# Mutations in a minibinder against NifU

The target was the bacterial putative nitrogen-fixing protein NifU.

Target sequence: MDLKYFTQPTPNPNAVKFILNLDVITKGRVSYSNAEDCHNNELAATLFSIACITQVHFFENVITVTQNGDMYWEELEDAVIALLQDGIDKHDPEFQVGEDEEERRAKLSPEVRQIEDILDRTVRPSLQGDGGDLMVMGYDLGSKILKVMYEGACNSCASSTTGTLMAIKSTLQAEFDPDIEVAVIGEEL

Starting minibinder sequence: QSIREEFQDIMERISEAFDRLLEVAENRDGDDGDREIREALEEIVELYKEERELPREYLKELP

Backbone model:
Amino acid sequence: MDLKYFTQPTPNPNAVKFILNLDVITKGRVSYSNAEDCHNNELAATLFSIACITQVHFFENVITVTQNGDMYWEELEDAVIALLQDGIDKHDPEFQVGEDEEERRAKLSPEVRQIEDILDRTVRPSLQGDGGDLMVMGYDLGSKILKVMYEGACNSCASSTTGTLMAIKSTLQAEFDPDIEVAVIGEEL
Amino acid sequence: QSIREEFQDIMERISEAFDRLLEVAENRDGDDGDREIREALEEIVELYKEERELPREYLKELP
């Protein structure tokens, strides 16, 4: 097929959204940091053949590509589109995601499940519009500290995430617990 | 007006809405603080819905 697309910048100058005329994932979202993690998603694995790419994020009809800054976007965009055009006809948007999100959520405490539901309604739409998302890493009932980690385009842009962190905290203080605190953590933990 | 200009307009409105959210959050001690936070967040969510729908319409109309 002839792939129709356009690109959109994100608040992260090293990440660009590739918005396509078809869905690339029908349920949820997924982020990859290397080709080895792209189980059941050969389209994503192929994108990592471009050495400067550090993250690929799939959501609805959008692929968000993050790079280390080594390529000019005009050249990188052309390379990404060529790979997408080559592989999109064989891509199954219903592919099985490597991590089972339903199993993960089923194991959550009632408090964390409520937090997830609030985030889904209030702040995740804005993160997803920016080409990223948010993972809840844990919530301590005693200290009332919620640990979160940014995904996709949001992961590497600290200045754009300050307003997002305020939005997350304010939302949960209004909808869940006025004493909640939110901490952003990195993948190293 | 090109789709990129429409995206820029929406992103400017989103940026302004976040500025209002931050301003309201700094003044939260007022009686209306929680309501103002909710209203600012609702505005931001609606703007991102517009941002998400815009490309679907344009791509459907491409030859």
């Amino acid at each position: 097929m002839d792939l129709k697309y356009f690109t959109q910048p994100t608040p992260n100058p090293n990440a660009v959204k590739f918005i396509l005329n078809l869905d690339v994932i029908t349920k949820g979202r997924v982020s990859y940091s290397n080709a080895e993690d792209c189980h059941n998603n050969e389209l994503a694995a192929t994108l990592f053949s471009i050495a400067c790419i550090t993250q690929v994020h799939f959501f609805e009809n959008v692929i968000t590509v993050t790079q280390n800054g080594d390529m000019y976007w005009e050249e990188l965009e052309d390379a990404v589109i060529a790979l997408l055009q080559d592989g999109i006809d064989k891509h199954d948007p219903e592919f099985q995601v490597g991590e089972d999100e339903e199993e993960r959520r089923a194991k959550l405490s009632p408090e964390v499940r409520q937090i997830e539901d609030i985030l889904d309604r209030t702040v995740r739409p804005s993160l997803q519009g920016d080409g990223g998302d948010l993972m809840v890493m844990g919530y301590d009932l005693g200290s009332k500290i919620l640990k979160v980690m940014y995904e996709g385009a949001c992961n590497s842009c600290a200045s754009s995430t300050t307003g997002t962190l305020m939005a997350i905290k304010s939302t949960l203080q209004a909808e869940f617990d006025p004493d909640i605190e939110v901490a952003v953590i990195g993948e190293e933990l | 007006q090109s789709i990129r200009e429409e995206f820029q307009d929406i992103m400017e409105r989103i940026s302004e809405a976040f500025d209002r959210l931050l301003e309201v959050a700094e003044n939260r001690d007022g009686d209306d603080g929680d309501r103002e936070i909710r209203e600012a967040l609702e505005e931001i969510v609606e703007l991102y819905k517009e941002e998400r729908e815009l490309p679907r319409e344009y791509l459907k109309e491409l030859p």

All structures and effects on binding described here came from computation rather than experiment.

## L22F

L22F was predicted to leave binding essentially unchanged. In the binder's first helix, L22 rested against M166 on a target helix, and phenylalanine did the same. The larger ring found no additional partner, suggesting that either hydrophobic side chain could cover this methionine. The starting sequence remained the baseline.

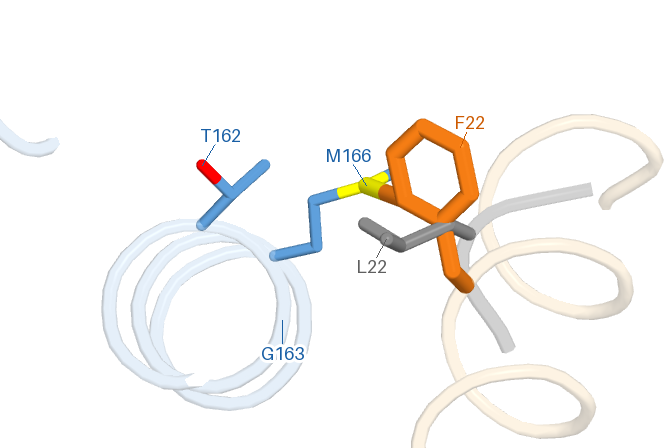
L22F beside target T162, G163 and M166, with the old side chain in gray, the new one in orange and target residues in blue. These views use one predicted model apiece and draw its polar contacts as dashes; the text follows the consensus of the predictions, so the two can differ.

## R28K

R28K made no appreciable difference in silico and was not kept. From the loop between the binder's helices, R28 lay against target Q173 and formed a hydrogen bond with it, whereas the shorter lysine only grazed target S170. That hydrogen bond therefore seemed dispensable.

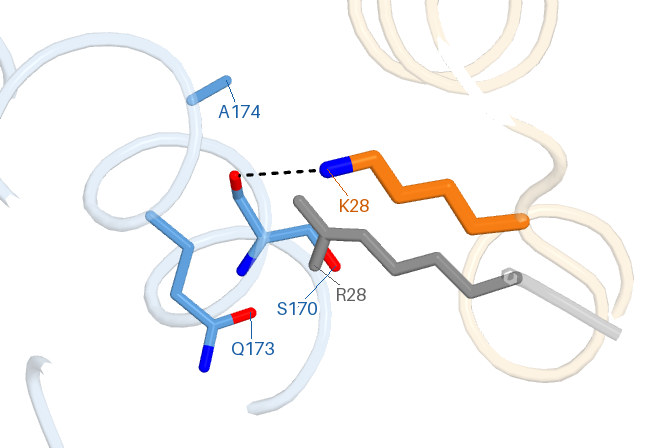
R28K with target S170, Q173 and A174.

## L21F

L21F was predicted to stabilize the complex greatly. Leucine at this position in the first helix had touched only target A167, while phenylalanine spread across M166, A167 and S170. The small side chains of A167 and S170 probably left a shallow space beside the methionine that a broad ring could fill. This design became the baseline.

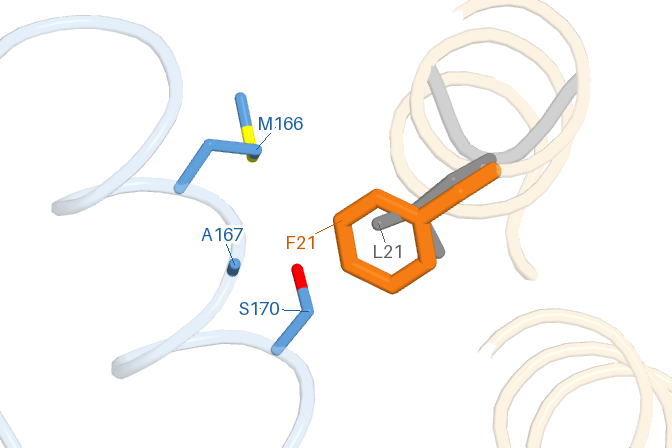
L21F with target M166, A167 and S170.

## F18W

Adding F18W was predicted to boost binding further, and the mutation was carried forward. About a turn from binder F21, F18 had lain over target G163, and tryptophan extended that contact to A167. Because glycine has no side chain, it leaves the helix surface open, which plausibly suited the larger indole. The gain came even though binder R38 lost a salt bridge to target E175 and binder L41 lost contact with target T171.

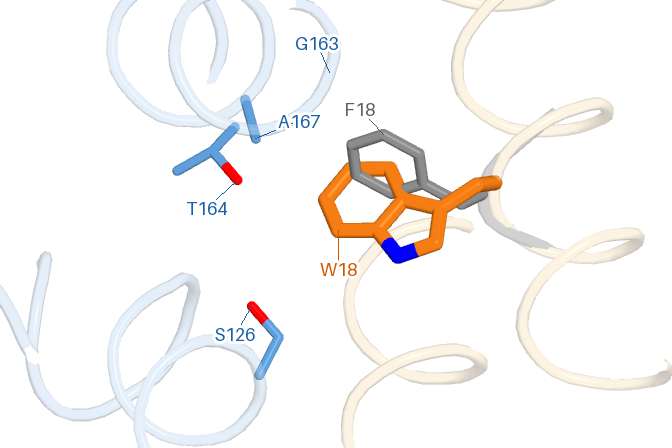
F18W with target S126, G163, T164 and A167.

## F21M

The F21M design underperformed the baseline by a wide margin in silico. Methionine touched target G163 and A167 but gave up the ring's contact with M166. Elsewhere, binder W18 lost target A167, I37 lost S170 and R56 lost its salt bridge to E60. New contacts from the second helix to target S126 and Q8 evidently did not compensate. A flexible chain appeared to be a poor substitute for a flat ring, and F21 was retained.

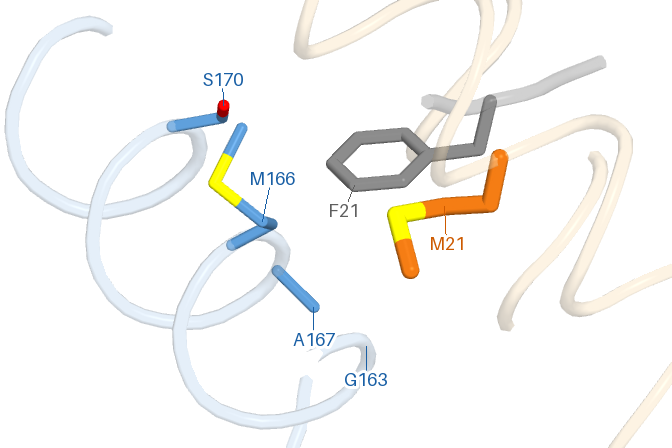
F21M with target G163, M166, A167 and S170.

## W18H

W18H was predicted to diminish binding, so tryptophan stayed. The indole had covered target G163 and A167, but the smaller, more polar histidine made no persistent contact with the target. The interactions of binder R38 with E175 and L41 with T171 returned, yet these apparently mattered less than a large nonpolar ring at position 18.

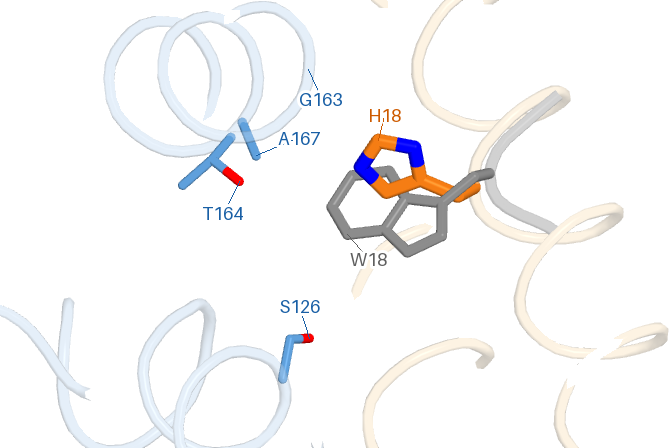
W18H with target S126, G163, T164 and A167.

## E51Y

A large destabilization of the complex was predicted for E51Y, which was discarded. In the binder's second helix, E51 had formed a salt bridge with K17 on a target strand. Tyrosine instead hydrogen-bonded to target Q8 and leaned against Q8 and G129. Binder L41 regained target T171, while W18 lost G163. The likely cost was the loss of charge pairing, perhaps compounded by a bulky ring shifting the binder.

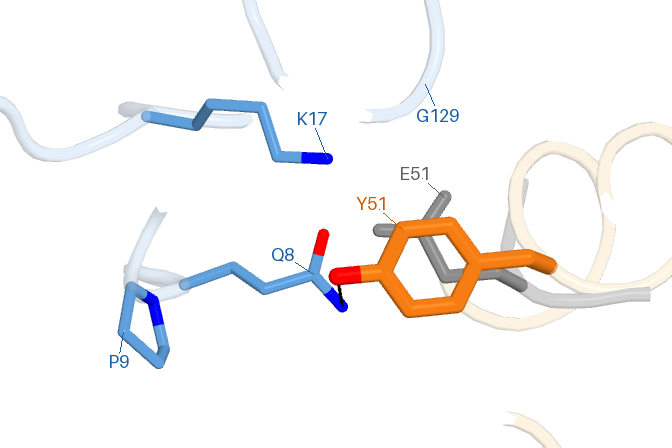
E51Y with target Q8, P9, K17 and G129.

## R4L

R4L fell short of the baseline in silico and was dropped. Near the start of the first helix, R4 lay against target F6, which leucine scarcely reached. Arginine's long side chain can stack against an aromatic ring, and its reach may have been more useful here than greater hydrophobicity.

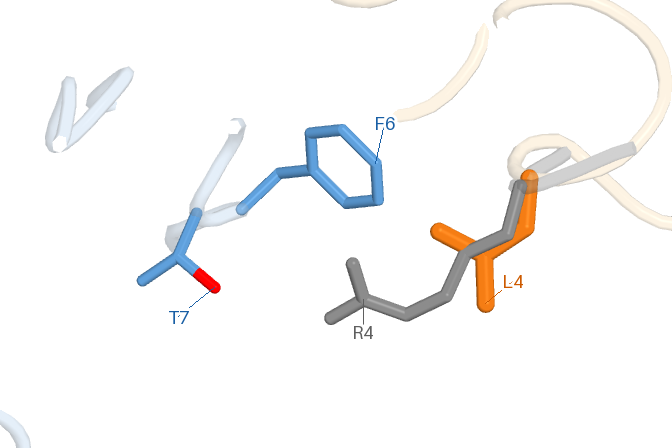
R4L with target F6 and T7.

## A25P

A25P was predicted to destabilize the complex and was not adopted. Late in the first helix, A25 had touched target M166. Proline kept no stable target contact, and the nearby hydrogen bond from binder R28 to target Q173 disappeared. Lacking a backbone amide hydrogen, proline probably distorted the end of the helix.

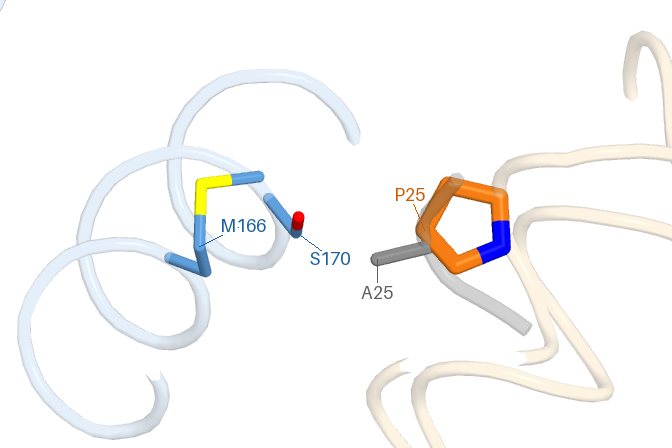
A25P with target M166 and S170.

## F21E

With F21E, predicted binding dropped sharply, and the baseline stood. Glutamate formed a hydrogen bond to target S170 but abandoned the ring's contacts with M166 and A167. Binder W18 also lost G163, and both L22 and A25 lost M166, although L41 regained T171. A charge in this largely nonpolar patch likely carried a desolvation cost and unsettled its neighbors.

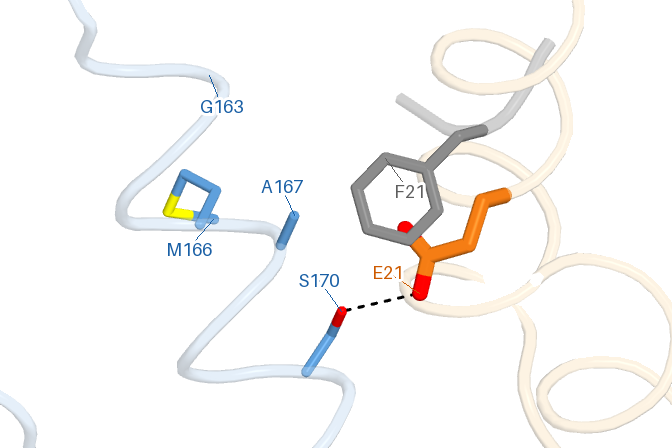
F21E with target G163, M166, A167 and S170.

## L59F

L59F performed about as well as the baseline in silico, and leucine was kept. Near the end of the second helix, L59 contacted target K4, Y5, I19 and L20. Phenylalanine preserved these contacts and added F6 and N21. The broader footprint brought no evident benefit, perhaps because leucine already covered the site adequately.

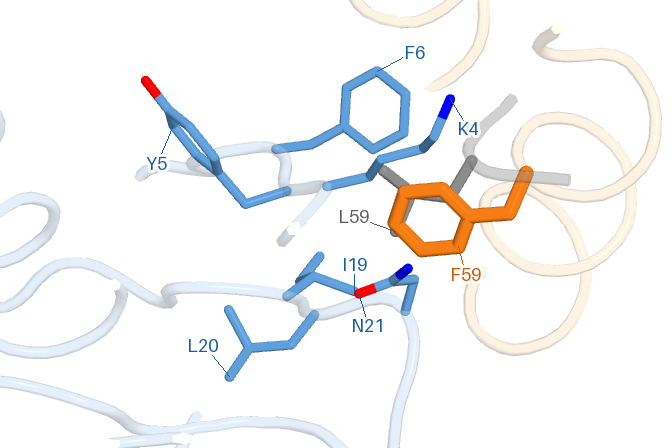
L59F with target K4, Y5, F6, I19, L20 and N21.

## F7R

F7R underperformed in silico and was set aside. F7, in the first helix, had rested on target Q8. Arginine maintained that contact and also reached target P9, forming a hydrogen bond to its backbone, but it brought a positive charge close to target K17. Repulsion, together with the loss of the aromatic ring, may have outweighed the new bond.

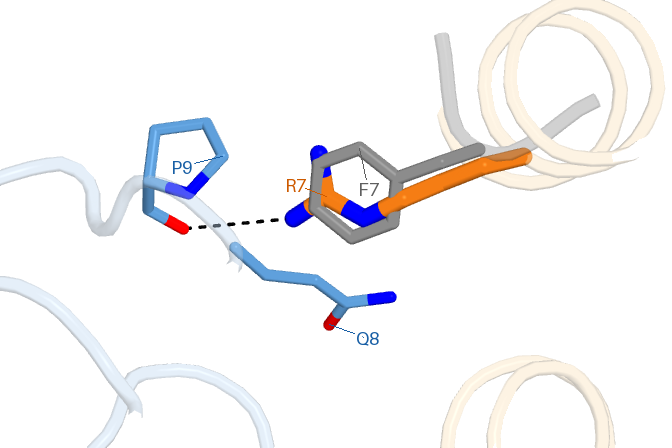
F7R with target Q8 and P9.

## L62P

Weaker binding was predicted for L62P, leaving the baseline unchanged. In the binder's C-terminal tail, L62 lay alongside target K4. Proline made only marginal contact with it, and binder P63 lost its backbone hydrogen bond to the same lysine. The constrained backbone presumably kept the tail from following the target.

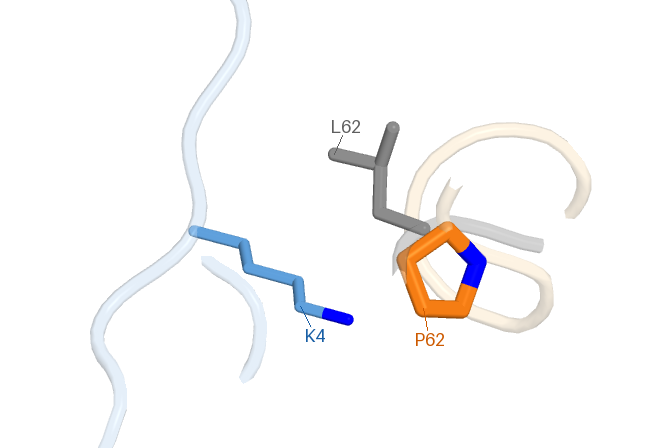
L62P with target K4.

## I37F

I37F was predicted to diminish binding and was not retained. I37, in the second helix, touched target S170, and phenylalanine added T171. Binder L41 gained contact with target T122, but R28 lost its hydrogen bond to Q173 and D34 moved away from A174. The ring may have crowded this end of the interface, although the contacts alone did not settle the cause.

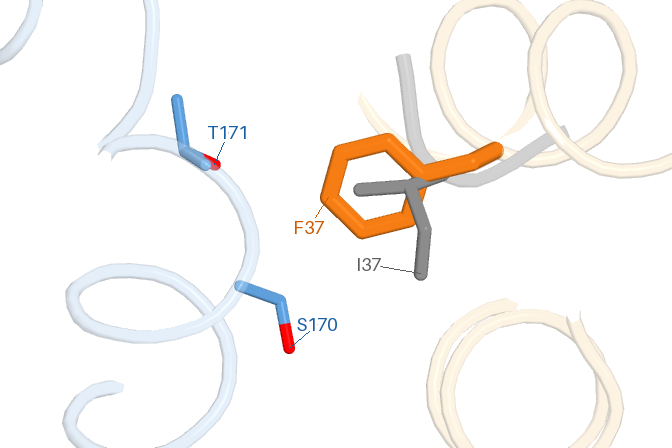
I37F with target S170 and T171.

## P55E

P55E outperformed the baseline in silico and replaced it. P55, within the second helix, had touched target I19. Glutamate kept that contact, added F6 and formed a salt bridge with K17, the target lysine also paired with binder E51. Nearby, binder R52 gained a hydrogen bond to target N61, L59 exchanged K4 and Y5 for F6, and L62 picked up Y5, while I3 lost F6. Both the charge pairing and the removal of a proline from a helix could have contributed.

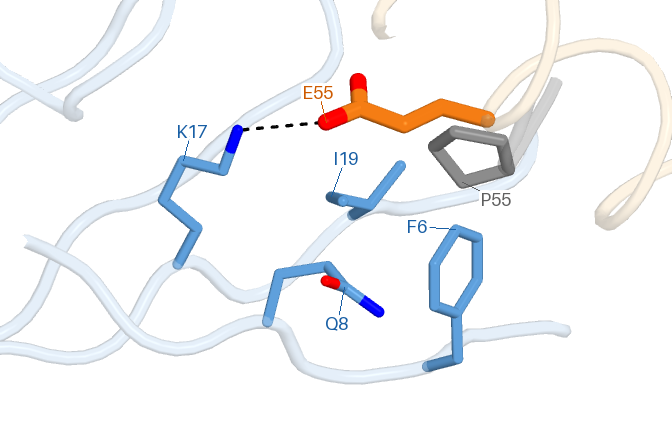
P55E with target F6, Q8, K17 and I19.

## The final design and the target's preferences

The best design carried F18W+L21F+P55E. It was predicted to bind far better than the starting minibinder, with a confidently modelled interface.

Final sequence: QSIREEFQDIMERISEAWDRFLEVAENRDGDDGDREIREALEEIVELYKEERELEREYLKELP

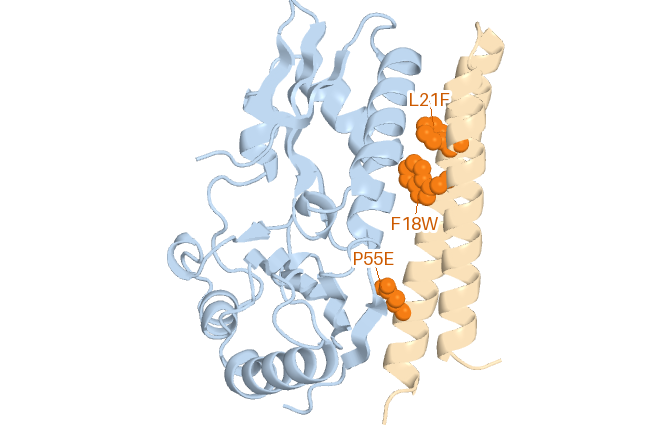
The final complex, with the target in pale blue, the binder in pale orange and the side chains that differ from the start as orange spheres.

On the target helix bearing G163, M166, A167 and S170, the predictions favored large aromatic side chains from the binder: tryptophan at position 18 and phenylalanine at 21. Alanine at 25, isoleucine at 37 and either leucine or phenylalanine at 22 suited the surrounding surface. Binder V45 and Y48 covered the target region from T122 to D130, though neither was varied.

On the target strands, the predictions favored glutamates at binder positions 51 and 55 to pair with K17, phenylalanine at 7 against Q8, and arginine over leucine at 4. Leucine or phenylalanine served at 59, near I19 and L20, and leucine at 62 held the tail along K4.

They disfavored smaller or more polar replacements for the rings at 18 and 21, tyrosine at 51, added positive charge near target K17, phenylalanine at 37, and proline at 25, 55 or 62.